The target is a DNA-binding ferritin-like protein. The site considered here is mostly helical, with adjoining loops, and mixes charged side chains with histidines and a few hydrophobic residues.

Target sequence: MTENKASQERTPQERFQEEQEHKEHVHHTKINAAAISDHLLGNMHTLHVKLHQYHWYVNGANFFTLHEKFEELYNQNEEWFDKLAERLITSGHKPASTTAEFEKYSMLSEDAINKYAKAEDMVENIIEDFRRTRELTIRAIRLAQDEGDDALEDTLIAFKNDLDKNIWMLQAFIGKEALEDDDAFDEDED

The binder is a 63-residue miniprotein with two helices, and it starts as: RRRRLSRRERERLREMEEYFLSLLGSLLRQSRESSGNGGELSRSDRRFVRYFIDGFPEKMRNQ

Predicted starting complex, target first:
């Protein structure tokens, strides 16, 4: 009776178990912005690794440009990774924080053989990953808005704007318009 | 050739696939509820489905 009076007496294991039960309940009842944001953090963790892989292994005529561009991208990605996690915490959420959690939530793939990919294929792969991440971000924005979380919504909109800018720049590198080969753009071409 | 997946790795892939399909279903359900009664999938929903499905071709085939 005396030992159940203060939350600070719960063990880290008990606190994490309670957190996981709450997240499971949210997943099965109504998805929220924090749940989608776990997927964004997972994607950013995958992108961190992939952008370093491409930074190290890219070769060919555009080596210096892409070597520097992939570095710029993984630095920006690291800043967003930290910003989003901290915004979630300041909103009272408990975002994913381990490699196992990020692997579970990530919707992106990686492969050791991609170190041997052509430079253009590396760029195209990153464009696809950014587009997948952008679609999740759009969903998270709508959910944050519905939940009345103005600060999370603002952060997610800024992230989406940077994704859009990065997609445009990488598309330009491969000689394409910003929306070329995006499904929405392709549907309008007829 | 293709690396054989362990039993634990195969189970994890199935769990991930089930999780992502459930997530997709929840998001589409919530989007339809926001847009009114049983309207067709929005352009944004169709884009999400396409990008999501392209991420799981092998998982969709693993039973």
């Amino acid at each position: 009776m005396t030992e159940n009076k203060a939350s600070q007496e719960r063990t880290p294991q008990e606190r994490f178990q309670e957190e996981q039960e709450h997240k499971e309940h949210v997943h099965h009842t109504k998805i929220n912005a924090a749940a989608i944001s776990d997927h964004l953090l997972g994607n950013m963790h995958t992108l961190h690794v992939k952008l370093h892989q491409y930074h190290w292994y890219v070769n060919g005529a555009n080596f210096f440009t892409l070597h520097e561009k992939f570095e710029e991208l993984y630095n920006q990605n690291e800043e967003w990774f930290d910003k989003l996690a901290e915004r979630l915490i300041t909103s009272g959420h408990k975002p994913a924080s381990t490699t196992a959690e990020f692997e579970k939530y990530s919707m992106l793939s990686e492969d050791a053989i991609n170190k041997y990919a052509k430079a253009e294929d590396m760029v195209e792969n990153i464009i696809e990953d950014f587009r997948r991440t952008r679609e999740l971000t759009i969903r998270a924005i709508r959910l944050a808005q519905d939940e009345g979380d103005d600060a999370l919504e603002d952060t997610l909109i800024a992230f989406k704007n940077d994704l859009d800018k990065n997609i445009w720049m990488l598309q330009a590198f491969i000689g394409k318009e910003a929306l070329e080969d995006d499904d929405a753009f392709d549907e309008d071409e007829d | 050739r293709r690396r054989r997946l362990s039993r634990r790795e195969r189970e994890r892939l199935r769990e991930m696939e089930e999780y992502f399909l459930s997530l997709l279903g929840s998001l589409l359900r919530q989007s339809r509820e926001s847009s009114g009664n049983g309207g067709e999938l929005s352009r944004s929903d169709r884009r999400f489905v396409r990008y999501f499905i392209d991420g799981f071709p092998e998982k969709m085939r693993n039973q």

All structures and effects of sequence changes are inferred by computation, not measured. Each step makes replacements in the incumbent, the best design so far. At the outset, the calculation cannot place the binder reliably on the target.

## Step 1: Q30Y, R47L, G55M

Together, Q30Y in the binder's first helix and R47L and G55M in its second are predicted to leave binding about unchanged. Neither design settles into a dependable position, so there are no contacts to compare. The starting design remains the incumbent.

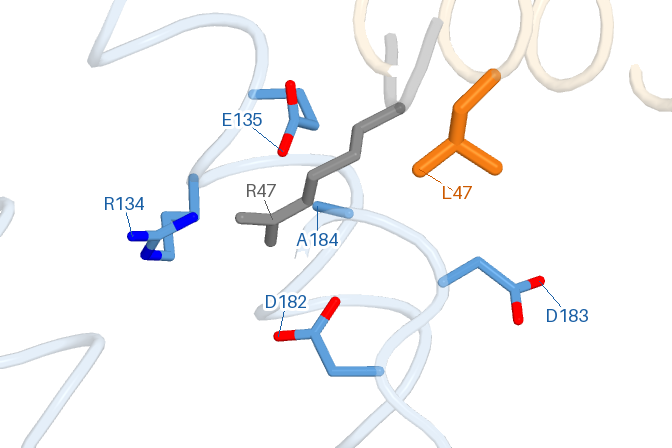
R47L is shown with target Arg134, Glu135, Asp182 and Asp183, with the old side chain in gray, the new one in orange and target residues in blue. Dashes in these pictures mark polar contacts in a single prediction; only those that persist from model to model count as bonds in the text.

## Step 2: F20Y, S44A, F48P

The combination of F20Y, S44A and F48P is predicted to weaken binding and is dropped. Proline lacks the backbone NH that a helix uses for hydrogen bonding, so Pro48 may disturb the binder's second helix, but there is no reliable interface to check this against.

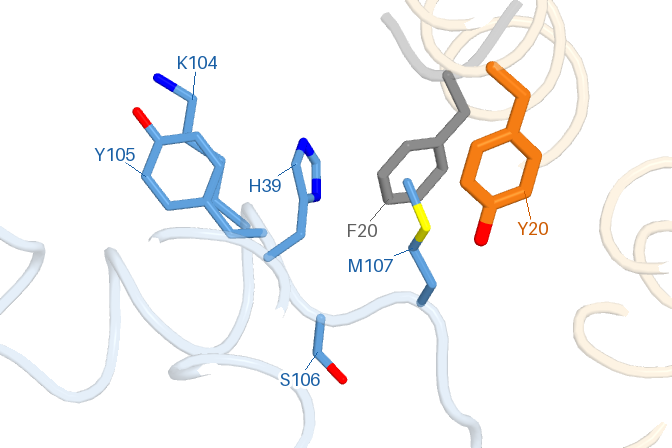
F20Y is shown with target His39 and Lys104 through Met107.

## Step 3: R47A

On its own, R47A is predicted to be tolerated, without benefit. Removing this long, charged side chain leaves the binder's placement unresolved, and the incumbent stays.

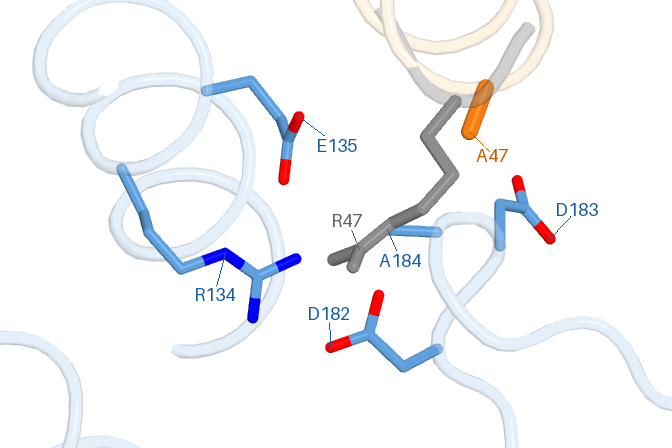
R47A is shown with target Arg134, Glu135, Asp182 and Asp183.

## Step 4: S34R

S34R, in the first helix, is predicted to strengthen binding and is carried forward. The binder now takes a defined position. Its Arg34 forms a salt bridge with target Asp146, hydrogen bonds to target Gln145 and lies against target Arg142. Arginine offers reach and charge that serine lacks, which apparently outweigh the repulsion between neighboring arginines.

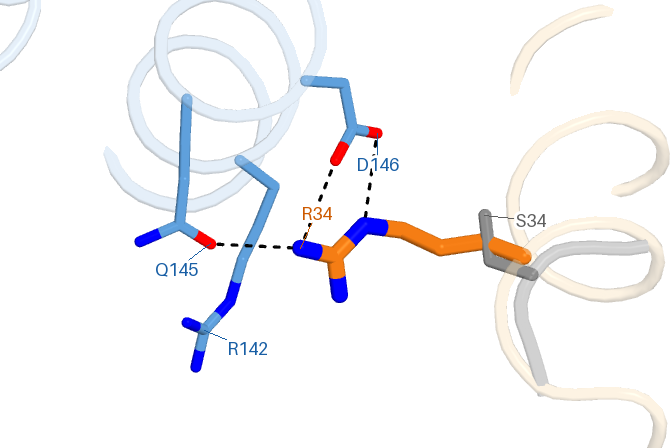
S34R is shown with target Arg142, Gln145 and Asp146.

## Step 5: Y19H, F52Y, N62E

With Y19H, F52Y and N62E, the design is predicted to bind far more weakly and is set aside. In the incumbent, Tyr19 rests against target His27, His39 and Tyr105, and Phe52 against target Met107. Binder Asn62 meets target Ser109 and hydrogen bonds to the backbone of target Glu110. The variant has no trustworthy placement. A smaller ring at 19 or a more polar one at 52 could spoil the packing, but their effects cannot be separated.

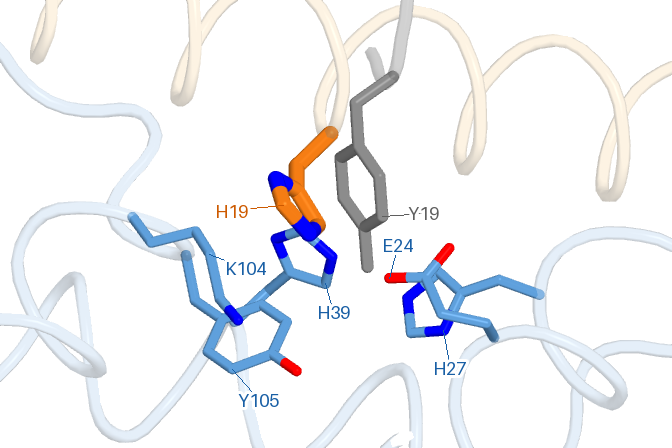
Y19H is shown with target His27, His39, Lys104 and Tyr105.

## Step 6: R46N, Y51L, N62H

R46N, Y51L and N62H, all in the second helix, are strongly disfavored by the calculation and are not kept. The incumbent's Arg46 pairs with target Glu189, while its Tyr51 lies across target Arg131, Arg132 and Glu135 and hydrogen bonds to Asp182. Asparagine cannot keep that salt bridge, nor leucine that hydrogen bond. These losses, along with the change at 62, may explain why the binder's position becomes uncertain again.

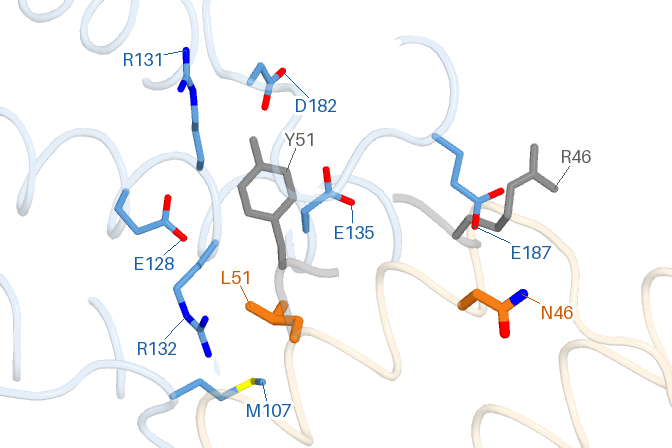
Y51L and R46N are shown with target residues including Arg131, Arg132, Glu135 and Asp182.

## Step 7: Q30Y, R34Q, R43H

The set Q30Y, R34Q and R43H is predicted to be damaging, so the incumbent stands. Binder position 30 leaves target Lys30 and Ile31 to contact Leu143 and hydrogen bond to Asp146. Position 43 shifts from target Glu189 to Glu187. Binder Gln34 only grazes target Asp146, and losing the arginine's interactions is a plausible cause of the decline, given step 4.

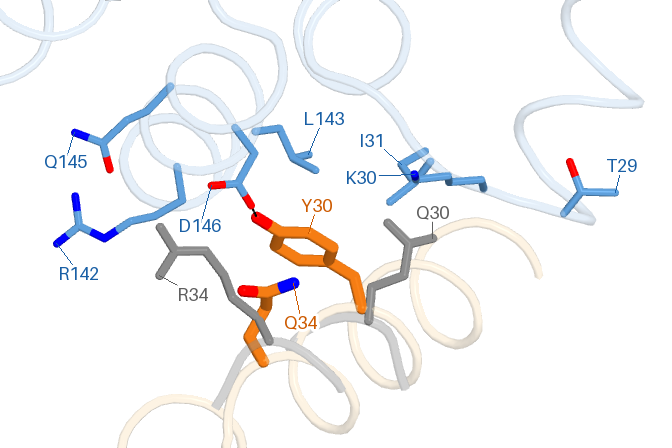
Q30Y and R34Q are shown with target Lys30, Ile31, Arg142, Leu143, Gln145 and Asp146.

## Step 8: Q30H, Y51R, F56M

The variant with Q30H, Y51R and F56M is predicted to bind more tightly and becomes the incumbent. Binder His30 lies against target Arg142 and Leu143 and hydrogen bonds to Asp146, much as Tyr30 does, but here binder Arg34 is retained.

Binder Arg51 stays against target Arg131 and Arg132 despite their like charge, reaches Phe185, and forms salt bridges with Glu128 and Asp182. Unlike tyrosine or leucine, it can complement both acids. Binder Met56 has no lasting contact, so positions 30 and 51 are the likelier contributors, though neither is tested alone.

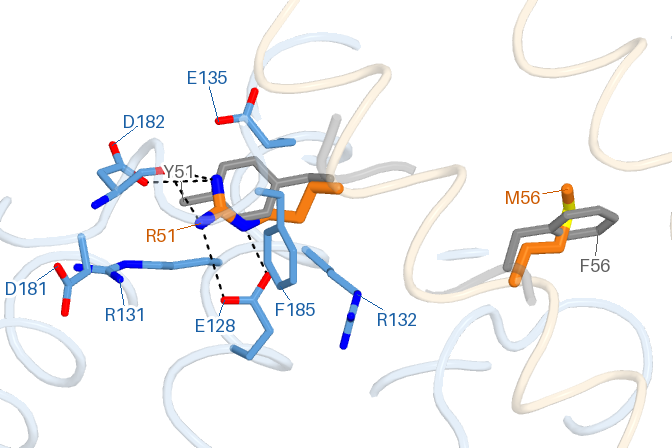
Y51R and F56M are shown with target Glu128, Arg131, Arg132, Asp182 and Phe185.

## Step 9: M16L, F20Y, G55A

M16L, F20Y and G55A are predicted to be advantageous, and all are kept. Binder Tyr20 preserves the ring's packing with target His39 and Met107 and adds hydrogen bonds to the backbone of Lys104 and Tyr105. Binder Leu16 brushes target Lys104. Binder Ala55 meets target Arg132 more fully than glycine does and may steady the helix. F20Y also appears in the disfavored step 2, a reminder that a group's outcome is no verdict on each member.

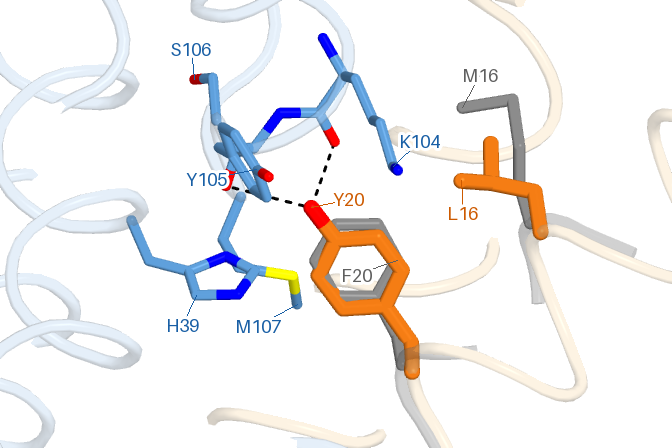
F20Y and M16L are shown with target His39 and Lys104 through Met107.

## Step 10: L23H, F52A, N62Y

Introducing L23H, F52A and N62Y is predicted to weaken binding greatly, and the variant is discarded. The incumbent's Leu23 sits against target Ile31 and His39, and its Phe52 against target Met107, while its Asn62 makes only glancing contact. Making one hydrophobic side chain polar and truncating the other probably undermines this packing, and no reliable binding position remains.

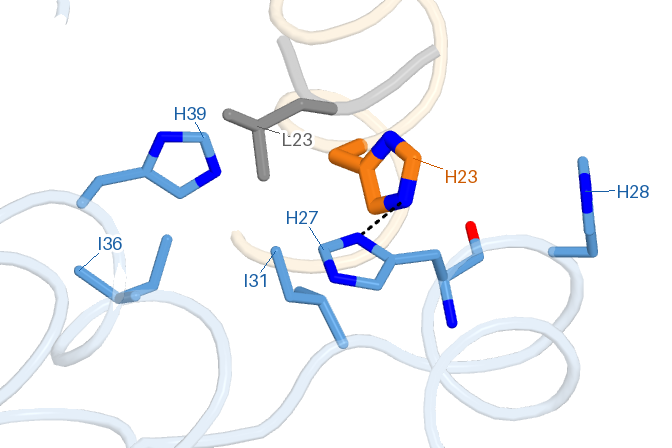
L23H is shown with target His27, Ile31, Ile36 and His39.

## Step 11: G25A, S31A

The pair G25A and S31A is favored by the calculation and joins the incumbent. Neither alanine holds a contact with the target, and Ser31's faint touch on target Arg142 disappears. Elsewhere, binder Tyr19 gains contact with target Lys104, while contacts at binder Ser44 and Phe48 are reduced. These changes do not clearly explain the gain. Alanine's preference for helices may stabilize the first helix.

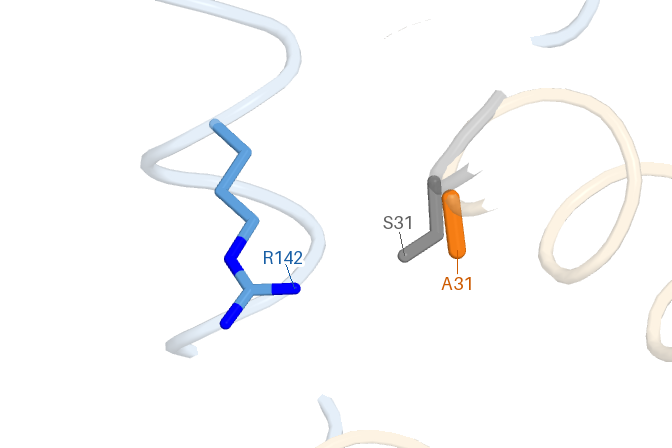
S31A is shown with target Arg142.

## Step 12: F48Q, D54K, E58T

F48Q, D54K and E58T are predicted to be severely damaging and are rejected. In the incumbent, Phe48 covers target Glu135 and Arg139, Glu58 forms a salt bridge with target Arg132, and Asp54 skims that same arginine. The variant cannot be placed with confidence. It removes an aromatic surface and makes the binder more positive beside a positive target residue, and either change could be costly.

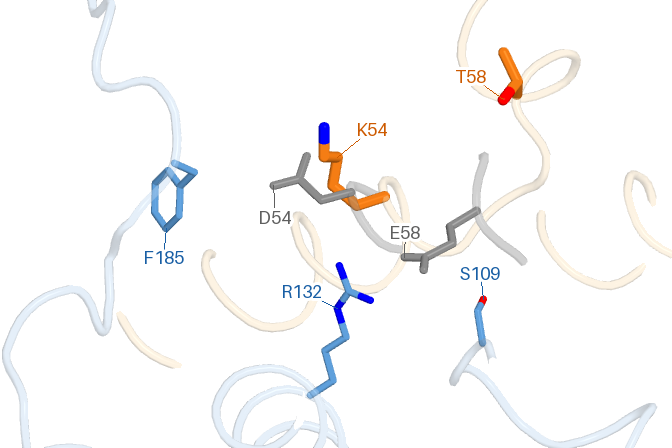
D54K and E58T, laid onto the earlier design's pose, are shown with target Ser109, Arg132 and Phe185.

## Step 13: L13V, D54A

With L13V and D54A, predicted binding is about the same, and the incumbent is retained. Binder position 13 has no persistent target contact with either side chain, and position 54 only skims target Arg132 and Phe185 before and after. Asp54's charge therefore seems dispensable, although lysine there could still be harmful.

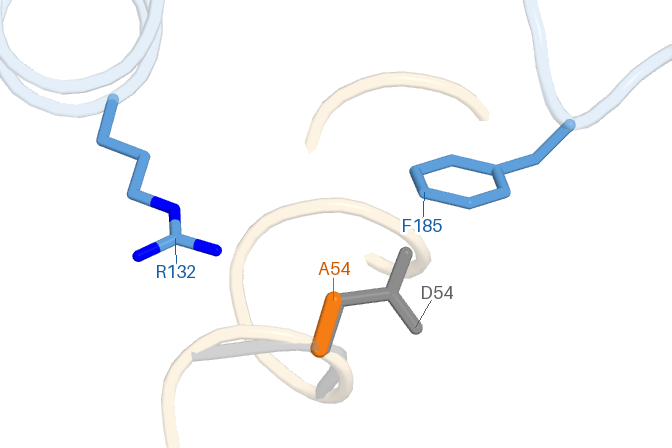
D54A is shown with target Arg132 and Phe185.

## Step 14: Y20H

The single replacement Y20H is predicted to weaken binding sharply, so tyrosine stays. In the incumbent, Tyr20 lies against target His39 and Met107 and hydrogen bonds to His39 and the backbone of Lys104, Tyr105 and Ser106. Histidine contacts target Tyr105 and Met107 but keeps only the hydrogen bond to Lys104. Binder Tyr19 also loses its hydrogen bond to target His39. The shorter side chain seems unable to span this network.

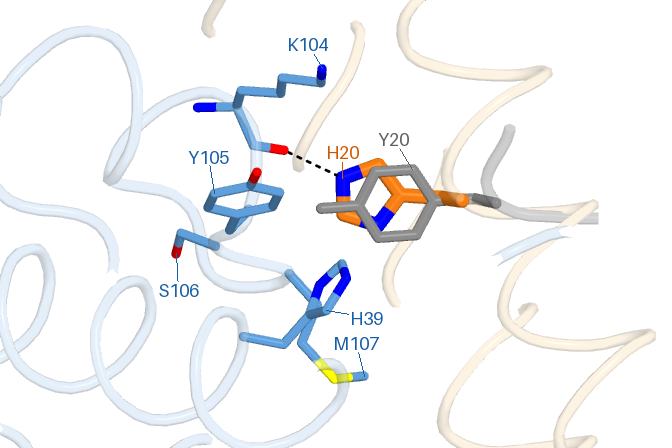
Y20H is shown with target His39 and Lys104 through Met107.

## Step 15: S44D, D54A

S44D and D54A are predicted to be tolerated but bring no gain and are not adopted. Binder position 44 still hydrogen bonds to target Arg139, now through its own backbone, and the added charge forms no salt bridge. Binder Ala54 remains at the fringe of the interface.

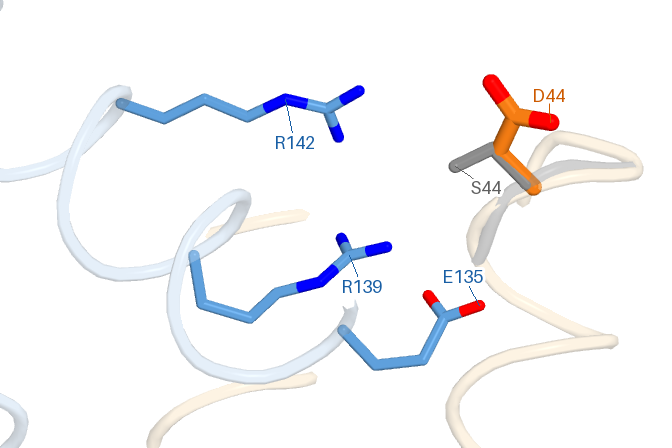
S44D is shown with target Glu135, Arg139 and Arg142.

## What the target wants

The best design carries M16L, F20Y, G25A, Q30H, S31A, S34R, Y51R, G55A and F56M. It has a confidently modelled interface and is predicted to bind far more tightly than the start.

Its sequence is: RRRRLSRRERERLRELEEYYLSLLASLLRHARERSGNGGELSRSDRRFVRRFIDAMPEKMRNQ

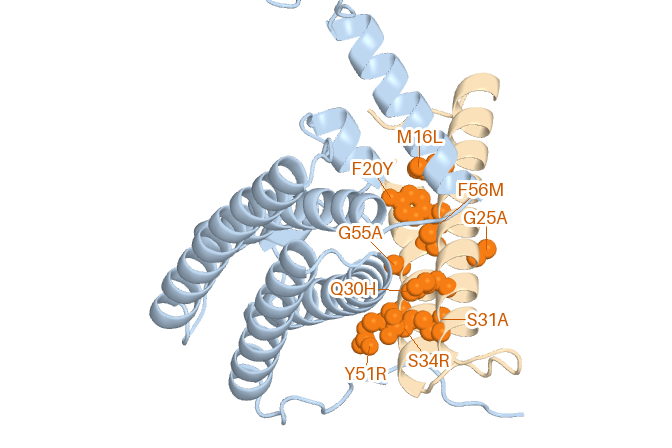
The final complex is shown with the target in pale blue, the binder in pale orange and side chains that differ from the start as orange spheres.

The predictions most clearly favor two binder residues, each tested alone: a tyrosine at 20, which joins packing with hydrogen bonds around target His39 and Lys104 through Met107, and an arginine at 34, which reaches target Asp146.

Evidence from grouped replacements is less direct. It favors Tyr19, Leu23, Phe48 and Phe52 for the binder's packing, His30 beside target Leu143 and Asp146, Arg51 between target Glu128 and Asp182, and Glu58 opposite target Arg132. Alanines at 25, 31 and 55 also appear suitable, perhaps by supporting the helices.

The calculation disfavors histidine at 20, along with combinations that shrink the packing residues or make them more polar, remove the salt bridges at 34 or 58, or put proline within the second helix.